The target is an Immunity protein 30 domain-containing protein from Stenotrophomonas, or possibly one domain of it. Its site is a mostly helical, largely nonpolar surface with some charged side chains.

Target sequence: MLTSEEVAVFDRTVQALSGLGFSSRELEVLFSMFADDTPHHEVMWGLLHLVEASDGDSMVSALVQSAPHMRRVAPEWLETFICRLLNSDLHRNVLIAYLKSMASTKGAAEVVSLIKALKDDASDSIRARASVVASALM

Starting minibinder, 75 residues: RSLGRFDVGTPEEVEEFLRAFRRVYESRISRSFLEFIEEVVRYKLKFLEDRGVENIDEEMKEFTRDLIFFVEALA

The predicted pose of the binder on its target:
Amino acid sequence: MLTSEEVAVFDRTVQALSGLGFSSRELEVLFSMFADDTPHHEVMWGLLHLVEASDGDSMVSALVQSAPHMRRVAPEWLETFICRLLNSDLHRNVLIAYLKSMASTKGAAEVVSLIKALKDDASDSIRARASVVASALM
Amino acid sequence: RSLGRFDVGTPEEVEEFLRAFRRVYESRISRSFLEFIEEVVRYKLKFLEDRGVENIDEEMKEFTRDLIFFVEALA
């Protein structure tokens, strides 16, 4: 468990890294560091904010490419990322465009499958936005 | 294994630091993450040089110290 001071050091580092601008491949490395089974959930939220500070096209591309791996080792974080993309008008449209262009890839198939599962989610907002994306991909 | 003892204000000094960093972490983190961190350190030096920062070594020491903690928290 991290102390308050250690969390502050981690957060300061996240801020310093956010200014560097990462390629899609570099973002895939960061996505590979997510884990559902960690004693440091606050660190994982900081890592999420780091990747979300990146260019939206690069971030969506990297997330979709990482999805098969994340499904195995960080499925809850993968779902969290997808829900956050659905909640953003900008990122939702980027996601739709990317899934259409990469429809034949394993990563796109994994994300589409998760979006279809979210259509049955108890949250009305998530169900509605997942339905919009699923309809757009038809 | 004292990574805090390195000067890190020049490209040559950064490469010596990164060789030591690799020896410490190559068995503890993935190769792709190790290479990512190495490139981040090189980028930071270049960024400070391009801005004409006067105290580059001091800025780099603070950055690398914090970055080592970042790596440890994710390892």

Binder helix 2 lies against target L20, F22, E26, V29 and M33, while helix 3 covers target V9, F10, T13, A16 and L17. All structures and binding outcomes here come from computation, with nothing measured. Each trial mutates the parent sequence, meaning the best design so far, and mutations carry forward only where stated.

Trial 1 changes L to V at position 67, where the helix 3 leucine just grazes target T13 and L17. The variant scores far below the parent sequence. No reliable complex is predicted; valine's shorter reach and lower helix propensity may both matter.

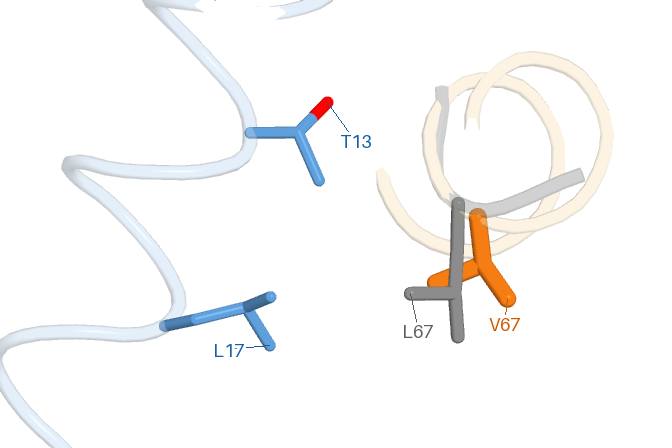
L to V at position 67, overlaid on the parent pose, with the old side chain gray, the new one orange and target T13 and L17 blue. Throughout, dashed lines are the polar contacts of just the one model drawn; the discussion ignores those that don't recur across predictions.

Trial 2 makes S to V at position 32, a helix 2 residue in faint contact with target V29. This is a much poorer predicted binder. Its placement is uncertain, and serine's slight contact does not explain the drop.

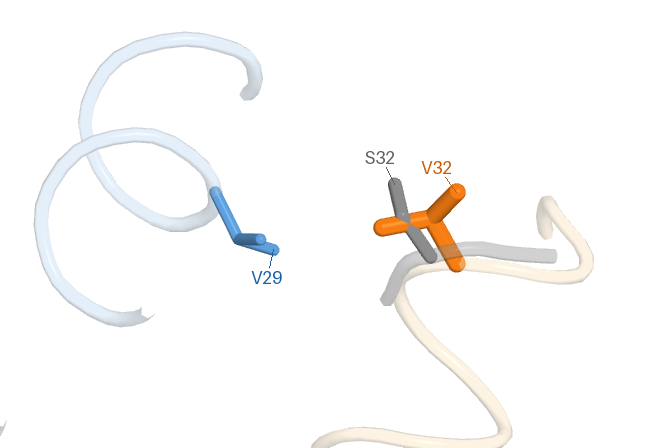
S to V at position 32, beside target V29.

Trial 3 pairs F to L at position 36 with F to Q at position 47. Binder F36 rests on target F22, E26, V29 and L30, while binder F47 has no lasting contact. The pair scores above the parent sequence, and both mutations carry forward. Leucine keeps the same partners, glutamine brushes target G19 and L20, and binder S32 and V40 settle against target V29 and F22, respectively. A smaller side chain may seat helix 2 better, or glutamine may better suit the site's edge; their effects are not separated.

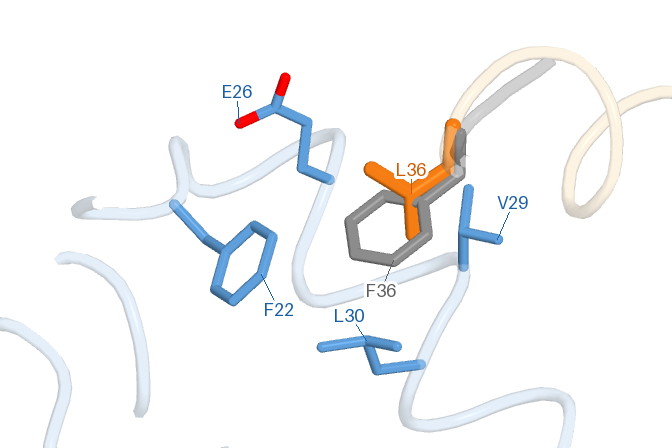
F to L at position 36, among target F22, E26, V29 and L30.

Trial 4 combines F to R at position 69 and F to M at position 70. Binder F69 touches target E6 and V9, and F70 covers target F10, T13 and L17. The result scores far below the parent sequence, with no dependable pose. Removing adjacent rings may strip too much nonpolar surface from helix 3, though either mutation could be responsible.

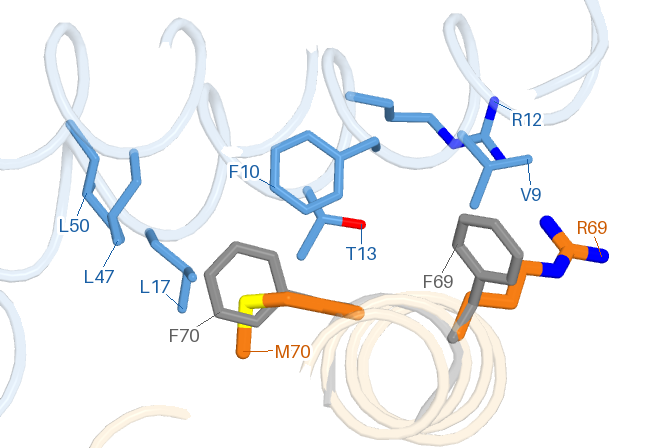
F to R at position 69 and F to M at position 70, overlaid on the parent pose near target V9, F10, R12, T13 and L17.

Trial 5 introduces F to Y at position 33 and L to Y at position 36. Binder F33 meets target V29 and M33, next to L36 on target F22, E26, V29 and L30. A far poorer predicted binder results. It cannot be placed with confidence, perhaps because burying a hydroxyl on this mostly nonpolar patch is costly.

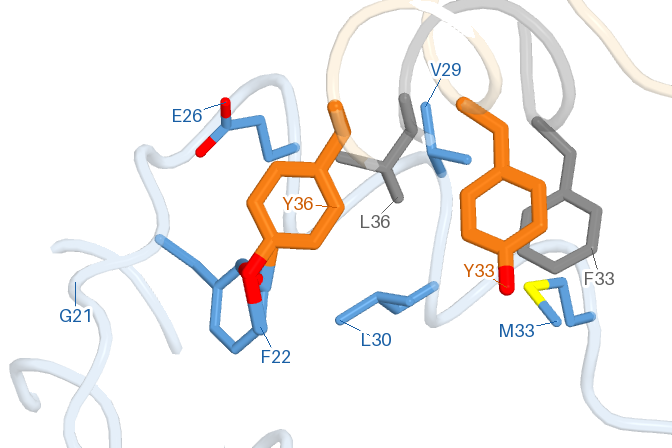
F to Y at position 33 and L to Y at position 36, near target F22, E26, V29, L30 and M33.

Trial 6 changes L to M at position 74, which leans on target V43. It scores below the parent sequence. Methionine reaches target M33, V43, M44 and L47, but binder Y43 loses its hold on target L20. The longer chain may shift the binder, gaining local packing at a cost elsewhere.

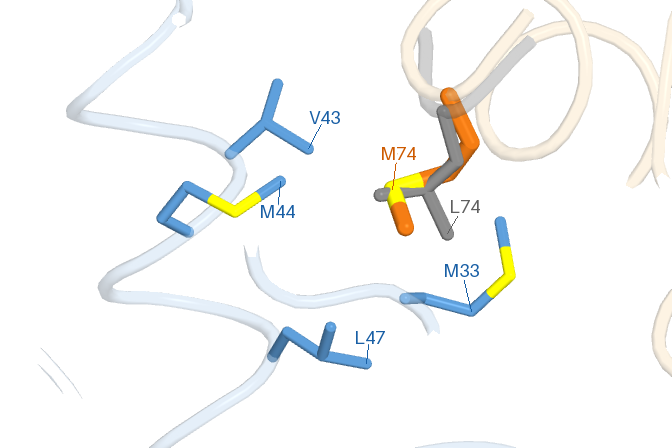
L to M at position 74, with target M33, V43, M44 and L47.

Trial 7 makes A to Q at position 75, the binder's terminal residue, which has no persistent target partner. The variant scores level with the parent sequence. Glutamine finds no partner either, and the backbone hydrogen bond between binder D66 and target T13 disappears without evident cost.

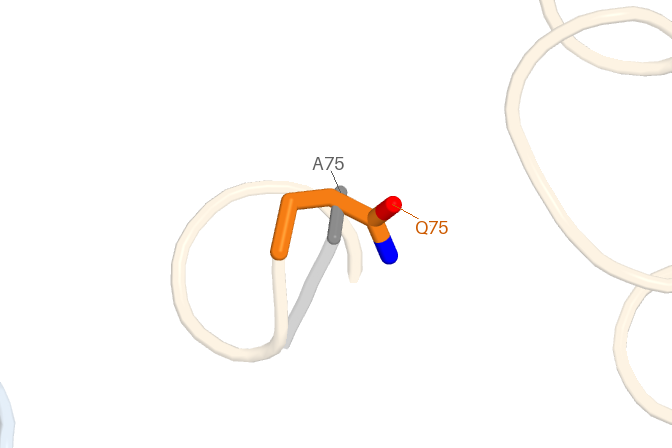
A to Q at position 75, with no target residue close enough to draw.

Trial 8 joins F to M at position 33 with F to Y at position 63. The former ring lies on target V29 and M33, the latter on target A16 and L17. Together they make a much poorer predicted binder. No trustworthy pose emerges, possibly because packing is disturbed on both contacting helices at once.

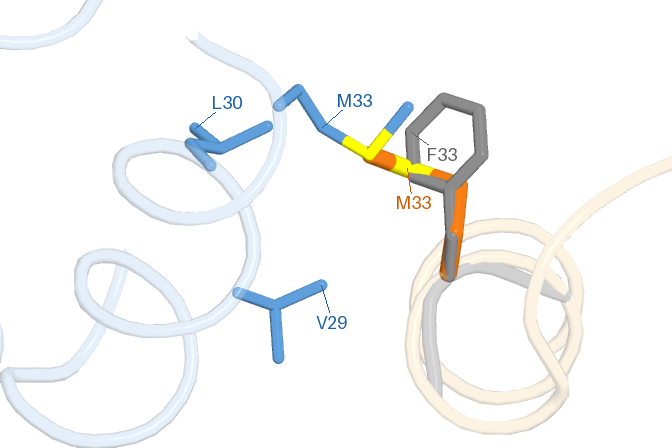
F to M at position 33, overlaid on the parent pose by target V29, L30 and M33.

Trial 9 changes Y to R at position 43, where tyrosine rests against target L20. The variant scores far above the parent sequence and replaces it. Arginine keeps that packing, hydrogen bonds to the backbone of target G21 and forms a salt bridge with target E26. Nearby, binder V40 meets target L17, binder K44 meets target L20, and binder Q47 hydrogen bonds to the backbone of target G19. Arginine probably fits because its aliphatic stem covers the leucine while its charged tip reaches polar partners.

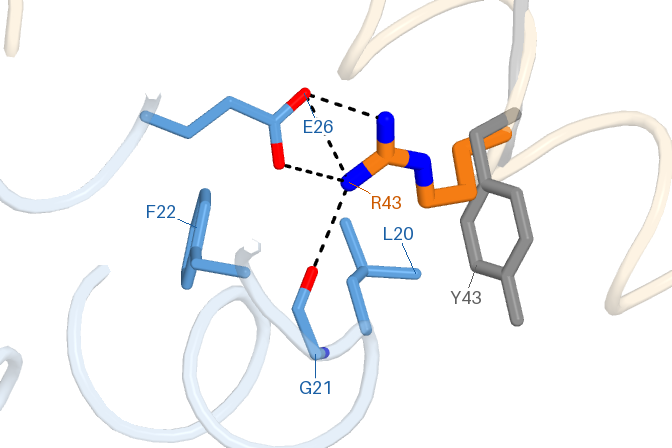
Y to R at position 43, with target L20, G21, F22 and E26.

Trial 10 takes F to Y at position 63 alone, altering the ring over target A16 and L17. This is a poorer predicted binder than the parent sequence. Tyrosine retains only A16, binder K44 and Q47 leave target L20, and the bond to target G19 breaks. Accommodating the hydroxyl may displace the neighbouring part of helix 2.

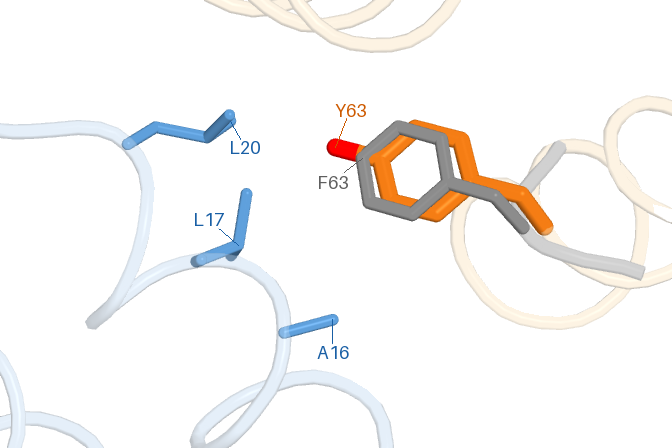
F to Y at position 63, beside target A16, L17 and L20.

Trial 11 makes E to R at position 39, which only skims target E26. The two sequences score about the same. Arginine forms a salt bridge with E26, which may add little because binder R43 already pairs with that carboxylate.

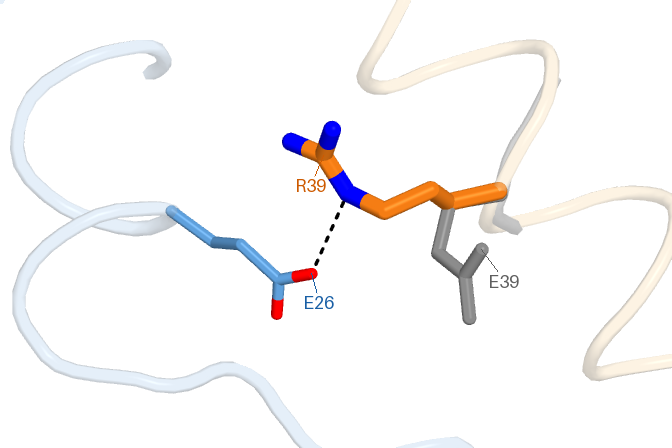
E to R at position 39, near target E26.

Trial 12 changes F to E at position 69, whose ring spans target E6, V9 and F10. It is a comparable predicted binder. Glutamate touches only V9, suggesting that the ring's wider packing is dispensable in this parent sequence.

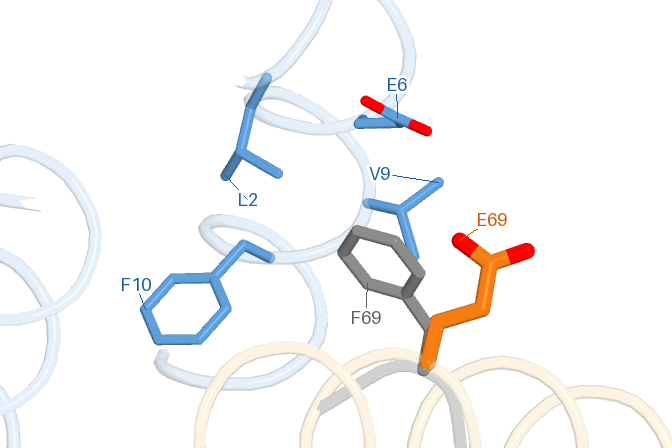
F to E at position 69, with target L2, E6, V9 and F10.

Trial 13 applies F to E at position 70, over target F10, T13 and L17. The variant scores far below the parent sequence and has no reliable pose. This position seems more buried than its neighbour, so a carboxylate would give up water without gaining a compensating charge.

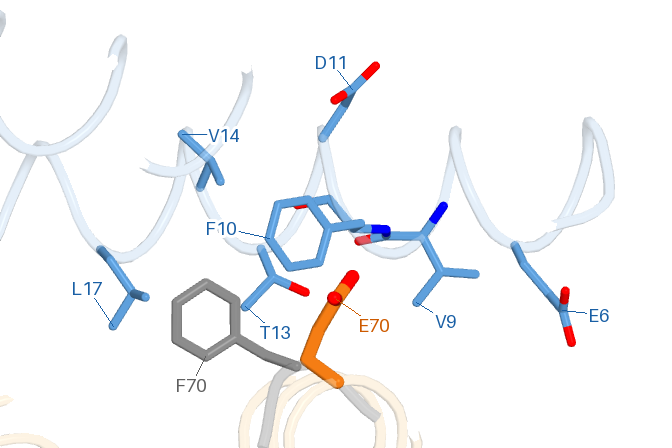
F to E at position 70, overlaid on the parent pose near target F10, T13, V14 and L17.

Trial 14 combines Q to M at position 47 with D to Q at position 66. Binder Q47 bonds to target G19 and touches L20; binder D66 touches target V9, forms a salt bridge with R12 and has a backbone bond to T13. The combination scores below the parent sequence. Methionine keeps only L20, glutamine simply rests on T13, and binder V40 leaves target L17. Losing the salt bridge, the G19 bond or both is a plausible cause.

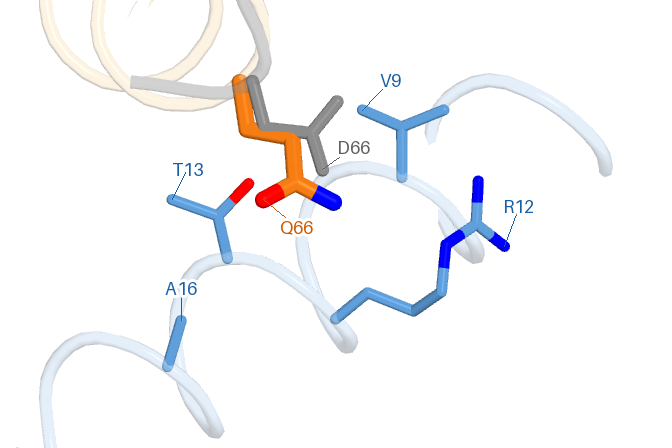
D to Q at position 66, with target V9, R12, T13 and A16.

Trial 15 pairs E to M at position 39, lightly touching target E26, with F to L at position 63, seated on target A16 and L17. The outcome is a far poorer predicted binder. Methionine lies against target F22 and E26 and binder V40 gains target L20, but leucine scarcely reaches A16 and L17, and binder Q47 slips off L20. Together with trial 10, this suggests that position 63 needs phenylalanine's shape, although methionine may share the blame.

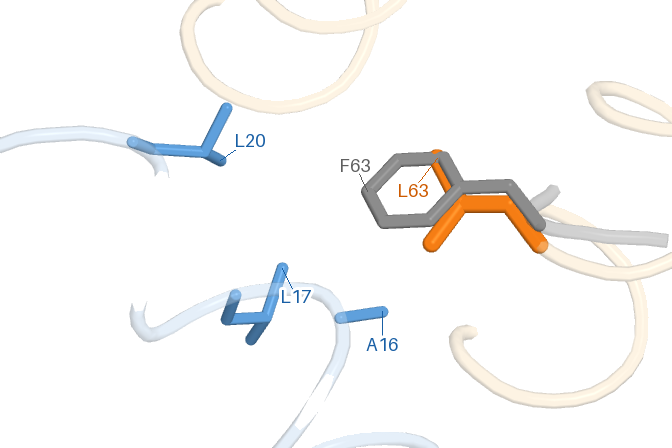
F to L at position 63, beside target A16, L17 and L20.

Trial 16 makes F to I at position 33, on target V29 and M33, and A to V at position 73, on target F10 and V43. The variant scores on a par with the parent sequence. Isoleucine keeps the ring's partners, valine meets target L2, F10 and H40, and binder L74 trades target V43 for F10. One nonpolar arrangement apparently substitutes for another.

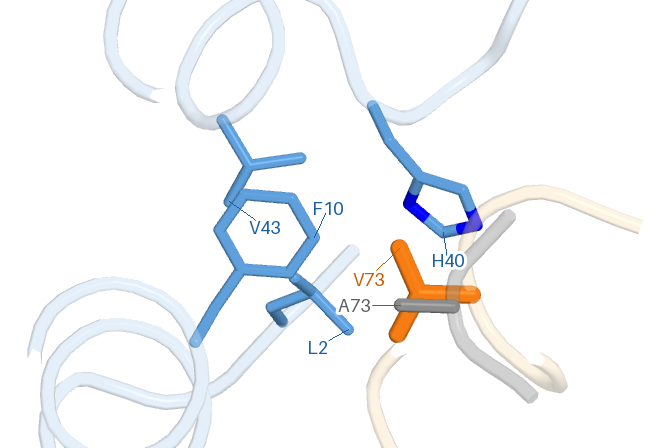
A to V at position 73, among target L2, F10, H40 and V43.

Trial 17 changes F to N at position 70, again replacing the ring on target F10, T13 and L17. It scores far below the parent sequence. Asparagine touches F10 and hydrogen bonds to T13, and binder E62 pairs with target R12, but binder V40 and K44 lose target L17 and L20, respectively. The polar gains probably cannot repay the lost hydrophobic burial.

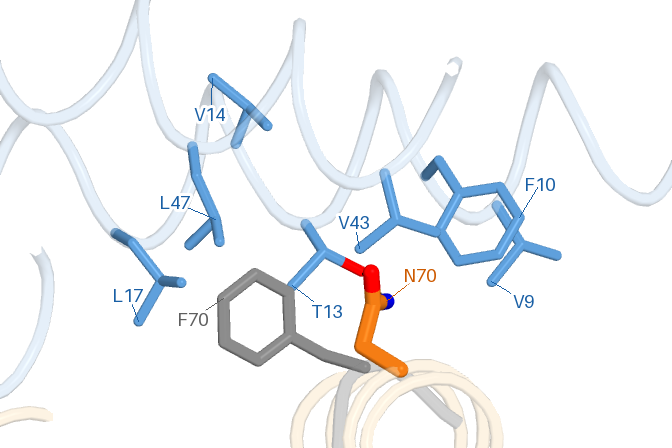
F to N at position 70, near target F10, T13, V14 and L17.

Trial 18 combines A to E at position 20, a helix 1 residue without steady target contact, and F to L at position 70, on target F10, T13 and L17. The variant is neither a better nor a poorer predicted binder. Glutamate stays off the interface, leucine holds F10 and T13, and binder E62 again pairs with target R12. Since leucine and asparagine both lose L17, nonpolar character seems to matter more here than that contact or an aromatic ring.

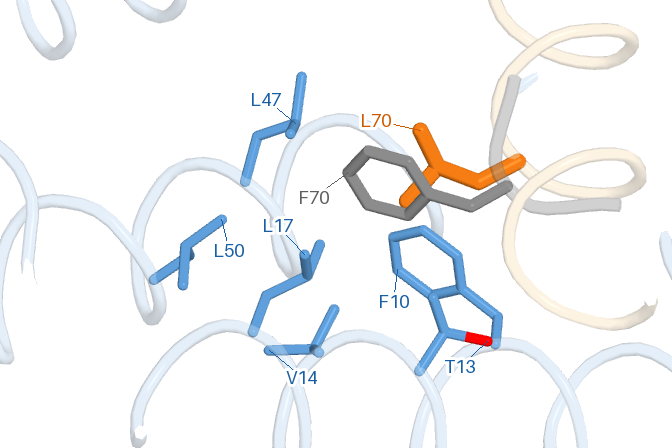
F to L at position 70, near target F10, T13, V14 and L17.

The best design is the trial 9 variant, carrying F to L at position 36, Y to R at position 43 and F to Q at position 47. It is a far better predicted binder than the start, and its interface is modelled with confidence.

Final sequence: RSLGRFDVGTPEEVEEFLRAFRRVYESRISRSFLELIEEVVRRKLKQLEDRGVENIDEEMKEFTRDLIFFVEALA

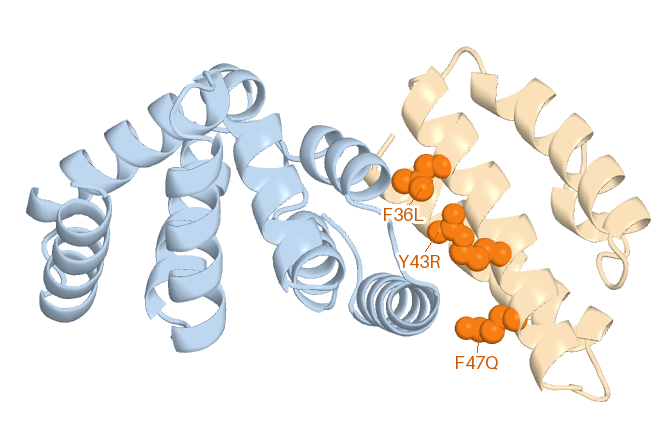
The final complex, with the target pale blue, the binder pale orange and side chains that differ from the start as orange spheres.

For this target, the predictions favor close nonpolar packing bordered by well-placed polar groups. On helix 3, they favor phenylalanine at position 63 over target A16 and L17, leucine at 67 and 74, and a bulky hydrophobe, phenylalanine or leucine, at 70 against target F10 and T13. On helix 2, they favor nonpolar side chains at 33 and 36 around target V29. The clearest single gain comes from arginine at 43, which engages target L20, G21 and E26. Binder Q47, facing the target G19 backbone, and binder D66, facing target R12, also appear worth keeping, though the evidence comes from paired mutations.

Binder positions 39, 69 and 75 tolerate the single substitutions tried, and extra contacts alone do not ensure better predicted binding. The predictions disfavor polar or charged residues at 70, tyrosine and probably leucine at 63, valine at 32 or 67, methionine at 74, and tyrosines together at 33 and 36.